User: The target is a primase-like DNA-binding domain-containing protein from Staphylococcus.

Target sequence: INMDFKKFIIPQVSAKMLEEYKQDNDPVYDFKVVEFDTWNVDKVSQAIVYYRYKLFCENSGYRPLSERKFYKTFEQHLSKKWRKDRARYYSVSDLQNKVGYFEPTLLPNGEPRQSYIKVV

Starting antibody Fv: VH: QVQLVQSGGGVVQPGRSLKLSCLASGYSLDNSFMNWVKQRPGRGLEWIGRIIFVNGKIHYNQDFKDRFTISRDKSKNTLYLQMNSLRPEDTAVYYCARQIPPDRLDWGQGTLVTVSS VL: DIQMTQSPSTLSASVGDRVTITCKASENVLKLLSWYQQKPGKAPKLLIYGASNLHTGVPSRFSGSGSGTDFTLTISSLQPDDFATYYCGQFYGTKTTFGQGTKVEVK

Predicted complex (target, then binder):
Amino acid sequence: INMDFKKFIIPQVSAKMLEEYKQDNDPVYDFKVVEFDTWNVDKVSQAIVYYRYKLFCENSGYRPLSERKFYKTFEQHLSKKWRKDRARYYSVSDLQNKVGYFEPTLLPNGEPRQSYIKVV
Amino acid sequence: QVQLVQSGGGVVQPGRSLKLSCLASGYSLDNSFMNWVKQRPGRGLEWIGRIIFVNGKIHYNQDFKDRFTISRDKSKNTLYLQMNSLRPEDTAVYYCARQIPPDRLDWGQGTLVTVSS
Amino acid sequence: DIQMTQSPSTLSASVGDRVTITCKASENVLKLLSWYQQKPGKAPKLLIYGASNLHTGVPSRFSGSGSGTDFTLTISSLQPDDFATYYCGQFYGTKTTFGQGTKVEVK
Repeated sequence: INMDFKKFIIPQVSAKMLEEYKQDNDPVYDFKVVEFDTWNVDKVSQAIVYYRYKLFCENSGYRPLSERKFYKTFEQHLSKKWRKDRARYYSVSDLQNKVGYFEPTLLPNGEPRQSYIKVV
Repeated sequence: QVQLVQSGGGVVQPGRSLKLSCLASGYSLDNSFMNWVKQRPGRGLEWIGRIIFVNGKIHYNQDFKDRFTISRDKSKNTLYLQMNSLRPEDTAVYYCARQIPPDRLDWGQGTLVTVSS
Repeated sequence: DIQMTQSPSTLSASVGDRVTITCKASENVLKLLSWYQQKPGKAPKLLIYGASNLHTGVPSRFSGSGSGTDFTLTISSLQPDDFATYYCGQFYGTKTTFGQGTKVEVK
């Protein structure tokens, strides 16, 4: 998504102003910019992304979308660098160190979880 | 080499105003919450408020919101604190701090403000 | 607003001592609590985030524990570099509050 921002910051000031206006009205996009885009991960479970989104909303004073509506909206912002597939996770602490706190029961050891996976 | 560089402090008389600046170099603040924190000499840390840098939404400590205004300029990658009607108890070091949500703060060097007659 | 109370306010210790500092929140803050170290004339420095996660570059003698309202910072074997003031900070919701600080000084 940073590619999309850089595309909009070509020397047309009005295009940059419009993008900033859209950001001010889209808490899901704001979450992506502030948290998701900063995570140094190759994969992350959808449930964990939603959990972090809800904490972001709590910290920011937004009412969160339902889980289903969040995934639909969030995925509209994802670049082609990410695909959806199932993935397995073996360390809650390793992922928490990269994305922040989430309830450990959301990431059962070794069980396949619907995930966003960075395209190599 | 990622740094928050603060400026704008100094000595002022009671009732006057000051505007503090906090410039980020080495990274964009767009993916950060930005905070101002006050520390009086020999005292603890007192949170002033926070701005979500990408969209400008602000939350204040109620003790400060009547006289202090947080703002930012995205094009200059800079955070501001406007302090009005300054009082002697406002004498303090003021820190800007970059927040990687939810709870990781990376602090600037601090700016001393002295309010005295 | 959520109040954070640190204990003790001042602690005298010798190199090699196990040091324990506590922080109590007036409301449940989950694990949204971090610990900072500050030396005179310097900005605070992050030690622990998420109640128990060691920040990059922080020595392993530092550890944090707790959730909800009761939190602890432990220095397993105090070193000369650890004489400083320590603060907890909570980040639940839209506002942040800090504890009043704990000064760890030479016995």

Model: All structures and effects on binding here come from computation, not experiment.

User: Numbering each chain sequentially, with H: for heavy, L: for light and no prefix for the target, what does H:Asn31→Leu/L:Lys31→Ile do?

Model: H:Asn31 touches Val34 and Thr38, and L:Lys31 touches Tyr101. Predicted binding is far weaker, with no reliable placement of the antibody. Both edits swap polar groups for hydrocarbon, but either could be responsible.

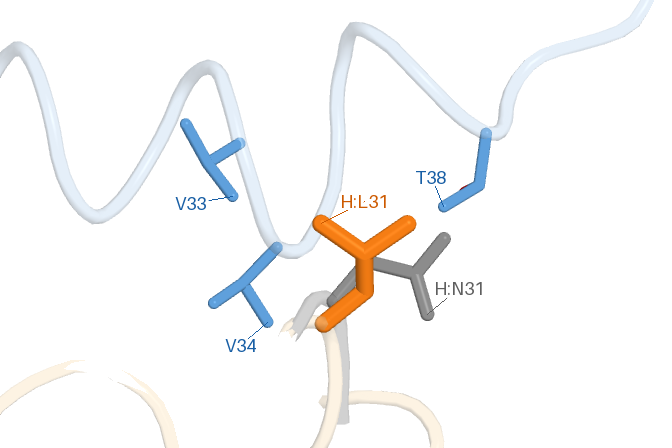
H:Asn31→Leu near Val34 and Thr38, with the old side chain gray, the new one orange and target residues blue. Dashes in these pictures mark polar contacts in a single prediction; only those that persist from model to model count as bonds in the text.

User: What about H:Lys57→Arg/H:Pro101→His?

Model: In CDR-H2, H:Lys57 hydrogen-bonds to the Ser60 and Gly61 backbones and rests against Tyr62. In CDR-H3, H:Pro101 contacts Val34 and Glu35. This candidate ranks higher and becomes the parent sequence. Arginine keeps the Ser60 and Tyr62 contacts. Histidine reaches Trp39, Val99 and Gly100 and bonds to the Lys98 backbone, while H:Arg104 gains a bond to the Asn97 backbone. That wider reach may explain the gain, though neither edit is isolated.

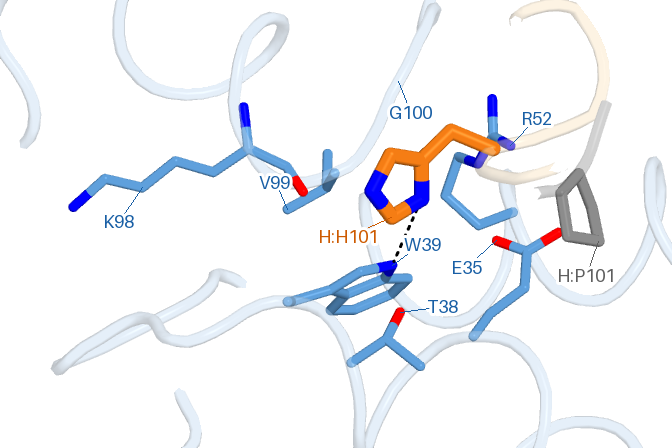
H:Pro101→His near Trp39, Lys98 and Val99.

User: And H:Pro102→Leu next door?

Model: The proline lies against Arg52 and Asn59. The edit is predicted to strengthen binding and is carried forward. Leucine adds Leu55, while H:Arg50 and H:Gln99 gain hydrogen bonds to Asn59. Its longer nonpolar side chain probably covers this helix face better.

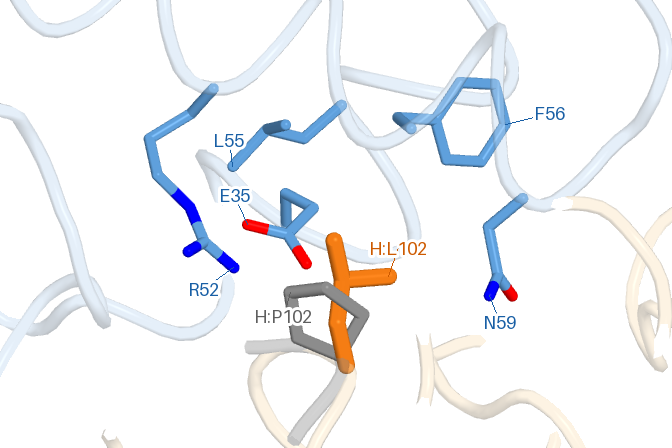
H:Pro102→Leu near Arg52, Leu55 and Asn59.

User: How does H:Phe33→Gln/H:His101→Lys fare?

Model: H:Phe33, in CDR-H1, contacts Val34 and Phe56. H:His101 touches Val99, bonds to the Lys98 backbone and uses its own backbone to bond to Arg52. Predicted binding is about the same, so the parent sequence stays. Glutamine trades Phe56 for a hydrogen bond to Ser60, and lysine keeps the Arg52 bond while lying along Lys98 and Val99. Gains and losses may cancel.

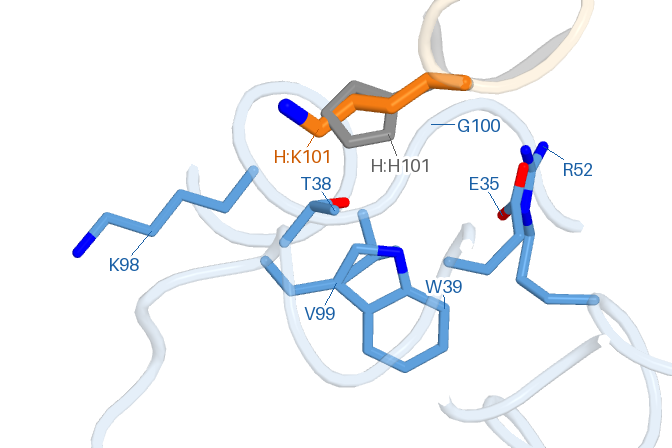
H:His101→Lys near Arg52, Lys98 and Val99.

User: What happens with H:Arg50→Lys/H:Leu102→Arg?

Model: H:Arg50 bonds to Asn59, and H:Leu102 covers Arg52, Leu55 and Asn59. The candidate ranks far lower and has no dependable modelled arrangement. A positive charge beside Arg52 could be unfavorable, though the shorter lysine may also matter.

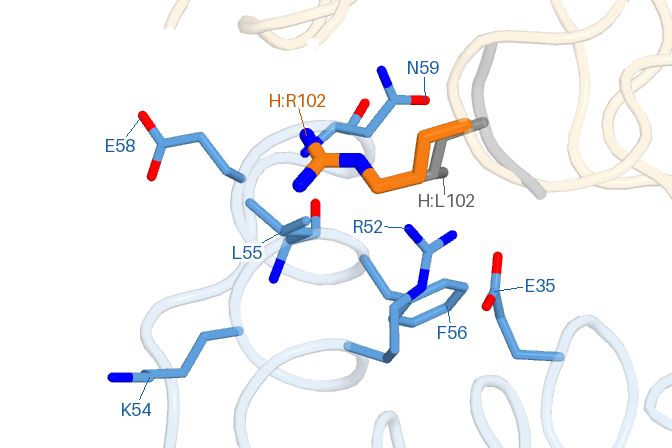
H:Leu102→Arg laid onto the parent sequence's pose, near Arg52, Leu55 and Asn59.

User: What does H:Val54→Ile do?

Model: This CDR-H2 valine touches Asp30 and Val33. Predicted binding hardly changes, and the edit is not kept. Isoleucine retains only Val33, so the extra carbon seems to add little.

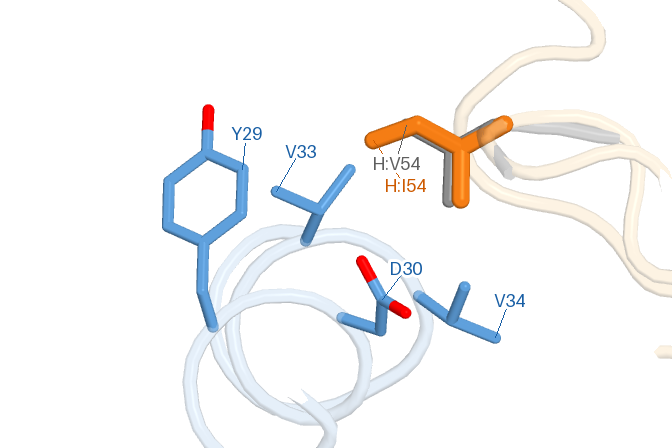
H:Val54→Ile near Asp30 and Val33.

User: And H:Asp30→Tyr/L:Leu32→Val?

Model: H:Asp30 only grazes Val33 and Val34, while L:Leu32, in CDR-L1, meets Leu55. The candidate ranks level with the parent sequence, which stays. Tyrosine settles against Val33 and valine still reaches Leu55, but H:Arg50 loses its Asn59 bond, perhaps offsetting any benefit.

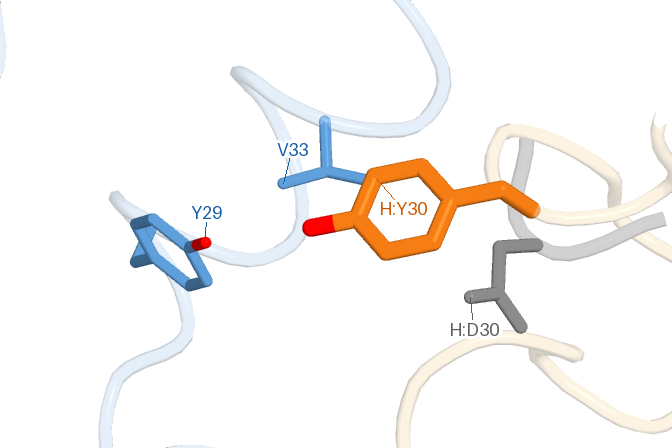
H:Asp30→Tyr near Tyr29 and Val33.

User: How about H:Phe33→Leu/L:Tyr92→Ile?

Model: H:Phe33 contacts Val34 and Phe56, and L:Tyr92, in CDR-L3, leans on Glu58. Predicted binding is similar, and neither edit is kept. Leucine holds Val34, isoleucine only skims Leu55 and Glu58, and H:Leu102 picks up Phe56. Neither aromatic ring appears essential.

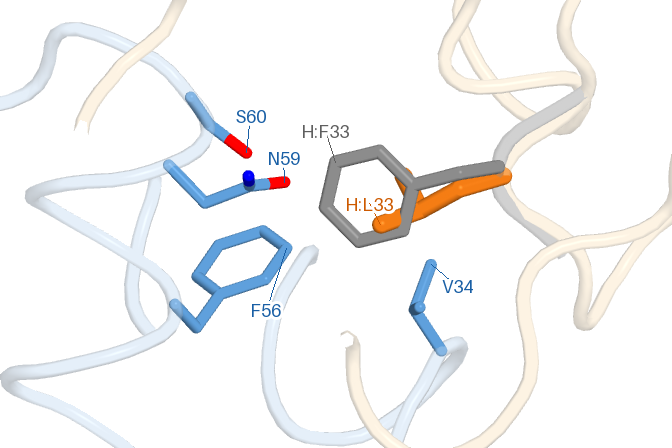
H:Phe33→Leu near Val34 and Phe56.

User: What of H:His101→Asp/H:Leu102→Gln/L:Asn53→Gln/L:Phe91→Leu?

Model: The heavy-chain pair spans Arg52, Leu55, Asn59, Lys98 and Val99. L:Asn53 brushes Gln96, and the L:Phe91 backbone bonds to Asn59. Predicted binding is much weaker. Aspartate makes only glancing contacts, H:Gln102 trades leucine's contacts for a bond to Glu35, and H:Arg104 loses its bonds to the Gln96 and Asn97 backbones. L:Gln53 grazes Asn97 and L:Leu91 keeps the backbone bond, so disruption of CDR-H3 is the likelier cause.

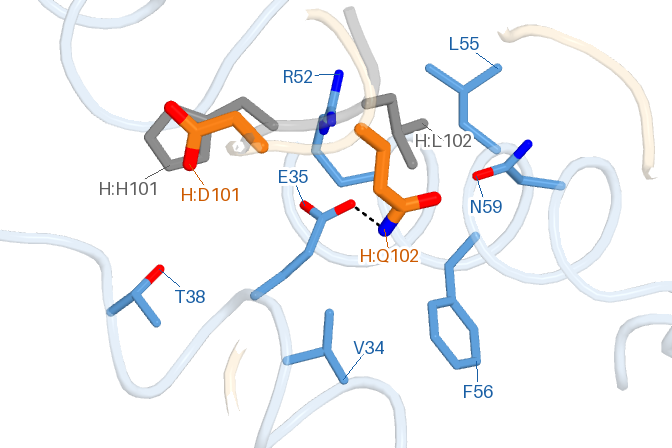
H:Leu102→Gln and H:His101→Asp near Glu35, Arg52 and Leu55.

User: And H:Arg50→Val/H:Gln99→Ala/H:Leu102→Gly/L:Tyr49→Met?

Model: H:Arg50 and H:Gln99 bond to Asn59, H:Leu102 covers Arg52, Leu55 and Asn59, and the framework residue L:Tyr49 bonds to Asn97. Together the edits are predicted to weaken binding. Glycine scarcely reaches Asn59, and the other replacements make no lasting contact. Stripping side chains from around Asn59 plausibly contributes, but no edit can be singled out.

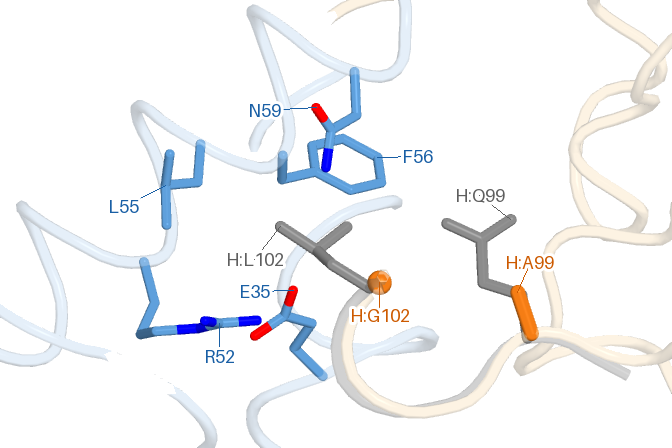
H:Leu102→Gly and H:Gln99→Ala near Leu55 and Asn59.

User: What about H:Val54→Leu/L:Gly93→Ser?

Model: H:Val54 touches Asp30 and Val33, and the L:Gly93 backbone bonds to Asn59. The ranking is essentially unchanged, so the parent sequence stands. Leucine keeps Val33, and serine preserves the backbone bond, probably because a small side chain leaves it undisturbed.

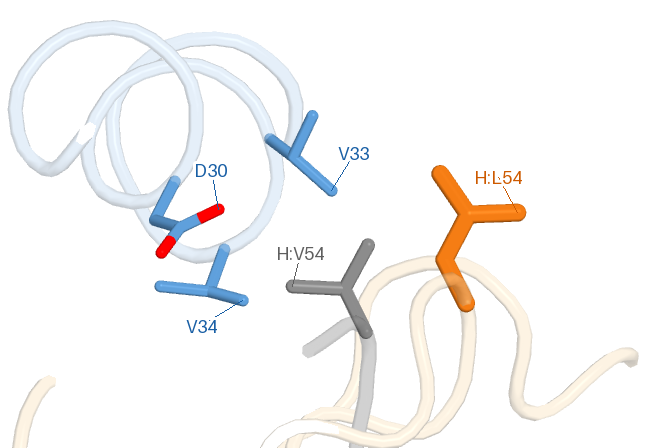
H:Val54→Leu near Asp30 and Val33.

User: How does H:Asn31→Gln/H:Phe33→Tyr/H:Arg57→Lys/L:Leu30→Ile compare?

Model: H:Asn31 bonds to the Val33 backbone and touches Thr38, and H:Phe33 contacts Val34 and Phe56. H:Arg57 engages Ser60, Gly61 and Tyr62, while L:Leu30 grazes Tyr51 and Leu55. Predicted binding is stronger, making this the parent sequence. Tyrosine keeps the ring's contacts and adds a hydrogen bond to Glu35, and isoleucine reaches Tyr101. Glutamine retains Thr38, and lysine matches arginine's contacts. The added contacts may help, but the credit cannot be divided.

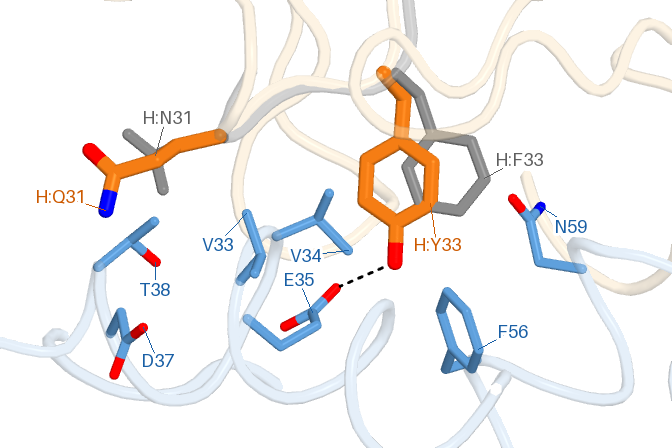
H:Phe33→Tyr and H:Asn31→Gln near Val34, Glu35, Thr38 and Phe56.

User: What does H:Gln31→Lys/H:Arg104→Lys do?

Model: H:Gln31 touches Thr38, and H:Arg104 bonds to the Gln96 and Asn97 backbones. The candidate ranks about equally and is not kept. H:Lys31 still meets Thr38, while H:Lys104 only brushes Asn97. New H:His101 contacts with Thr38 and Trp39 may compensate.

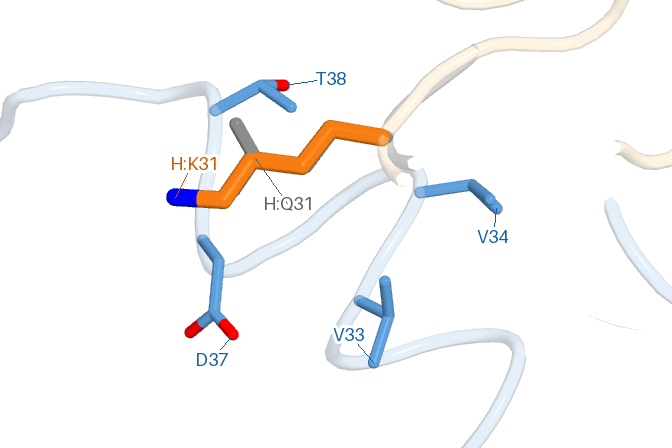
H:Gln31→Lys near Val34 and Thr38.

User: And H:Tyr33→Met?

Model: The tyrosine contacts Val34 and Phe56 and bonds to Glu35. Predicted binding holds steady, and the parent sequence stays. Methionine keeps Val34 and Phe56 but loses Glu35, suggesting that hydrogen bond is dispensable.

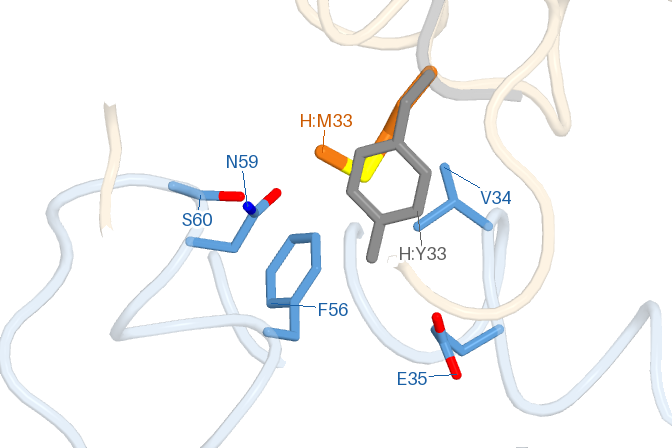
H:Tyr33→Met near Val34, Glu35 and Phe56.

User: What about H:His59→Phe?

Model: This CDR-H2 histidine rests against Ser60. The ranking barely moves, and the edit is dropped. Phenylalanine also reaches Gly61, but glycine probably offers a ring little extra surface.

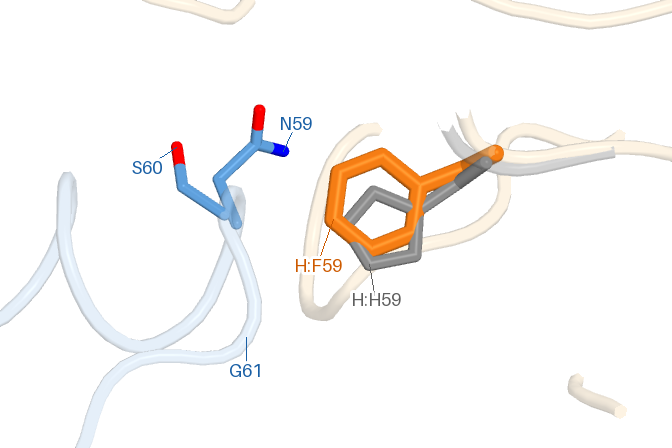
H:His59→Phe near Ser60 and Gly61.

User: How does H:Gln31→Asp/H:His101→Arg/H:Leu102→Asp/L:Gly93→Phe fare?

Model: H:Gln31 touches Thr38, and H:His101 engages Arg52 and Lys98 through Gly100. H:Leu102 covers Arg52, Leu55 and Asn59, and the L:Gly93 backbone bonds to Asn59. The candidate ranks far lower. H:Asp31 keeps Thr38, arginine bonds to Thr38 and Lys98, and H:Asp102 forms a salt bridge with Arg52. However, leucine's nonpolar contact is gone, and phenylalanine meets Glu58 without glycine's Asn59 bond. Those losses may outweigh the new polar contacts.

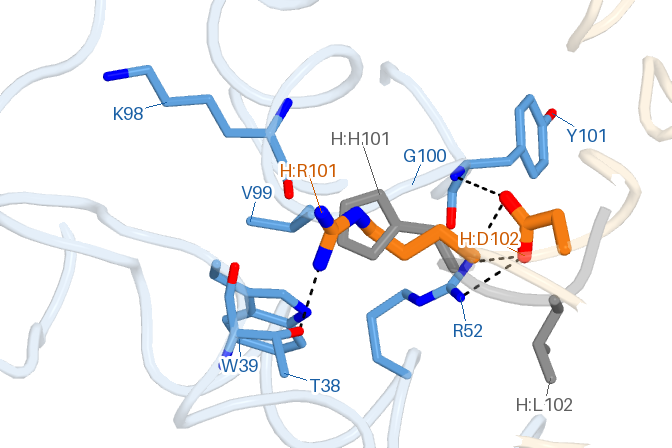
H:His101→Arg and H:Leu102→Asp near Thr38, Arg52 and Lys98.

User: Which design is best overall, and what does this target want?

Model: The best carries H:Asn31→Gln/H:Phe33→Tyr/H:Pro101→His/H:Pro102→Leu/L:Leu30→Ile, with H:Lys57 restored. Its predicted binding is far stronger than the starting antibody's, and its interface is modelled with confidence.

Final sequence: VH: QVQLVQSGGGVVQPGRSLKLSCLASGYSLDQSYMNWVKQRPGRGLEWIGRIIFVNGKIHYNQDFKDRFTISRDKSKNTLYLQMNSLRPEDTAVYYCARQIHLDRLDWGQGTLVTVSS VL: DIQMTQSPSTLSASVGDRVTITCKASENVIKLLSWYQQKPGKAPKLLIYGASNLHTGVPSRFSGSGSGTDFTLTISSLQPDDFATYYCGQFYGTKTTFGQGTKVEVK

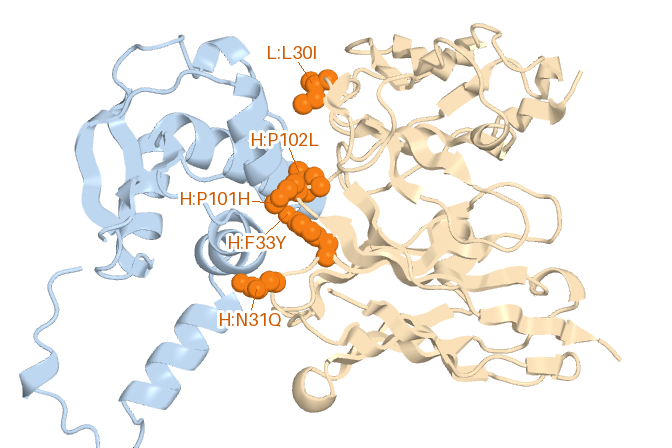
The final complex, with the target pale blue, the binder pale orange and side chains that differ from the start as orange spheres.

The predictions favor a CDR-H3 with leucine at H:102, against Arg52, Leu55 and Asn59, and histidine at H:101, reaching Lys98 and Val99, though lysine seems tolerated there. Asn59 is a hub, bonded by H:Arg50 and the backbones of L:91 and L:93, where glycine or serine fits. Lysine or arginine at H:57 serves the Ser60 to Tyr62 stretch, while H:Arg104 and L:Tyr49 meet Asn97.

Elsewhere the predictions are more permissive. H:33 accepts varied side chains against Val34, H:54 takes valine, isoleucine or leucine, and H:31 accepts asparagine, glutamine or lysine. Extra bulk at H:30, H:54 or H:59 brings no evident gain.

They disfavor making H:31 and L:31 hydrophobic together, and stripping away Asn59's partners. Above all, they argue against a charged, polar or missing side chain at H:102: every such candidate ranks lower, even with a salt bridge, although each also carries other edits.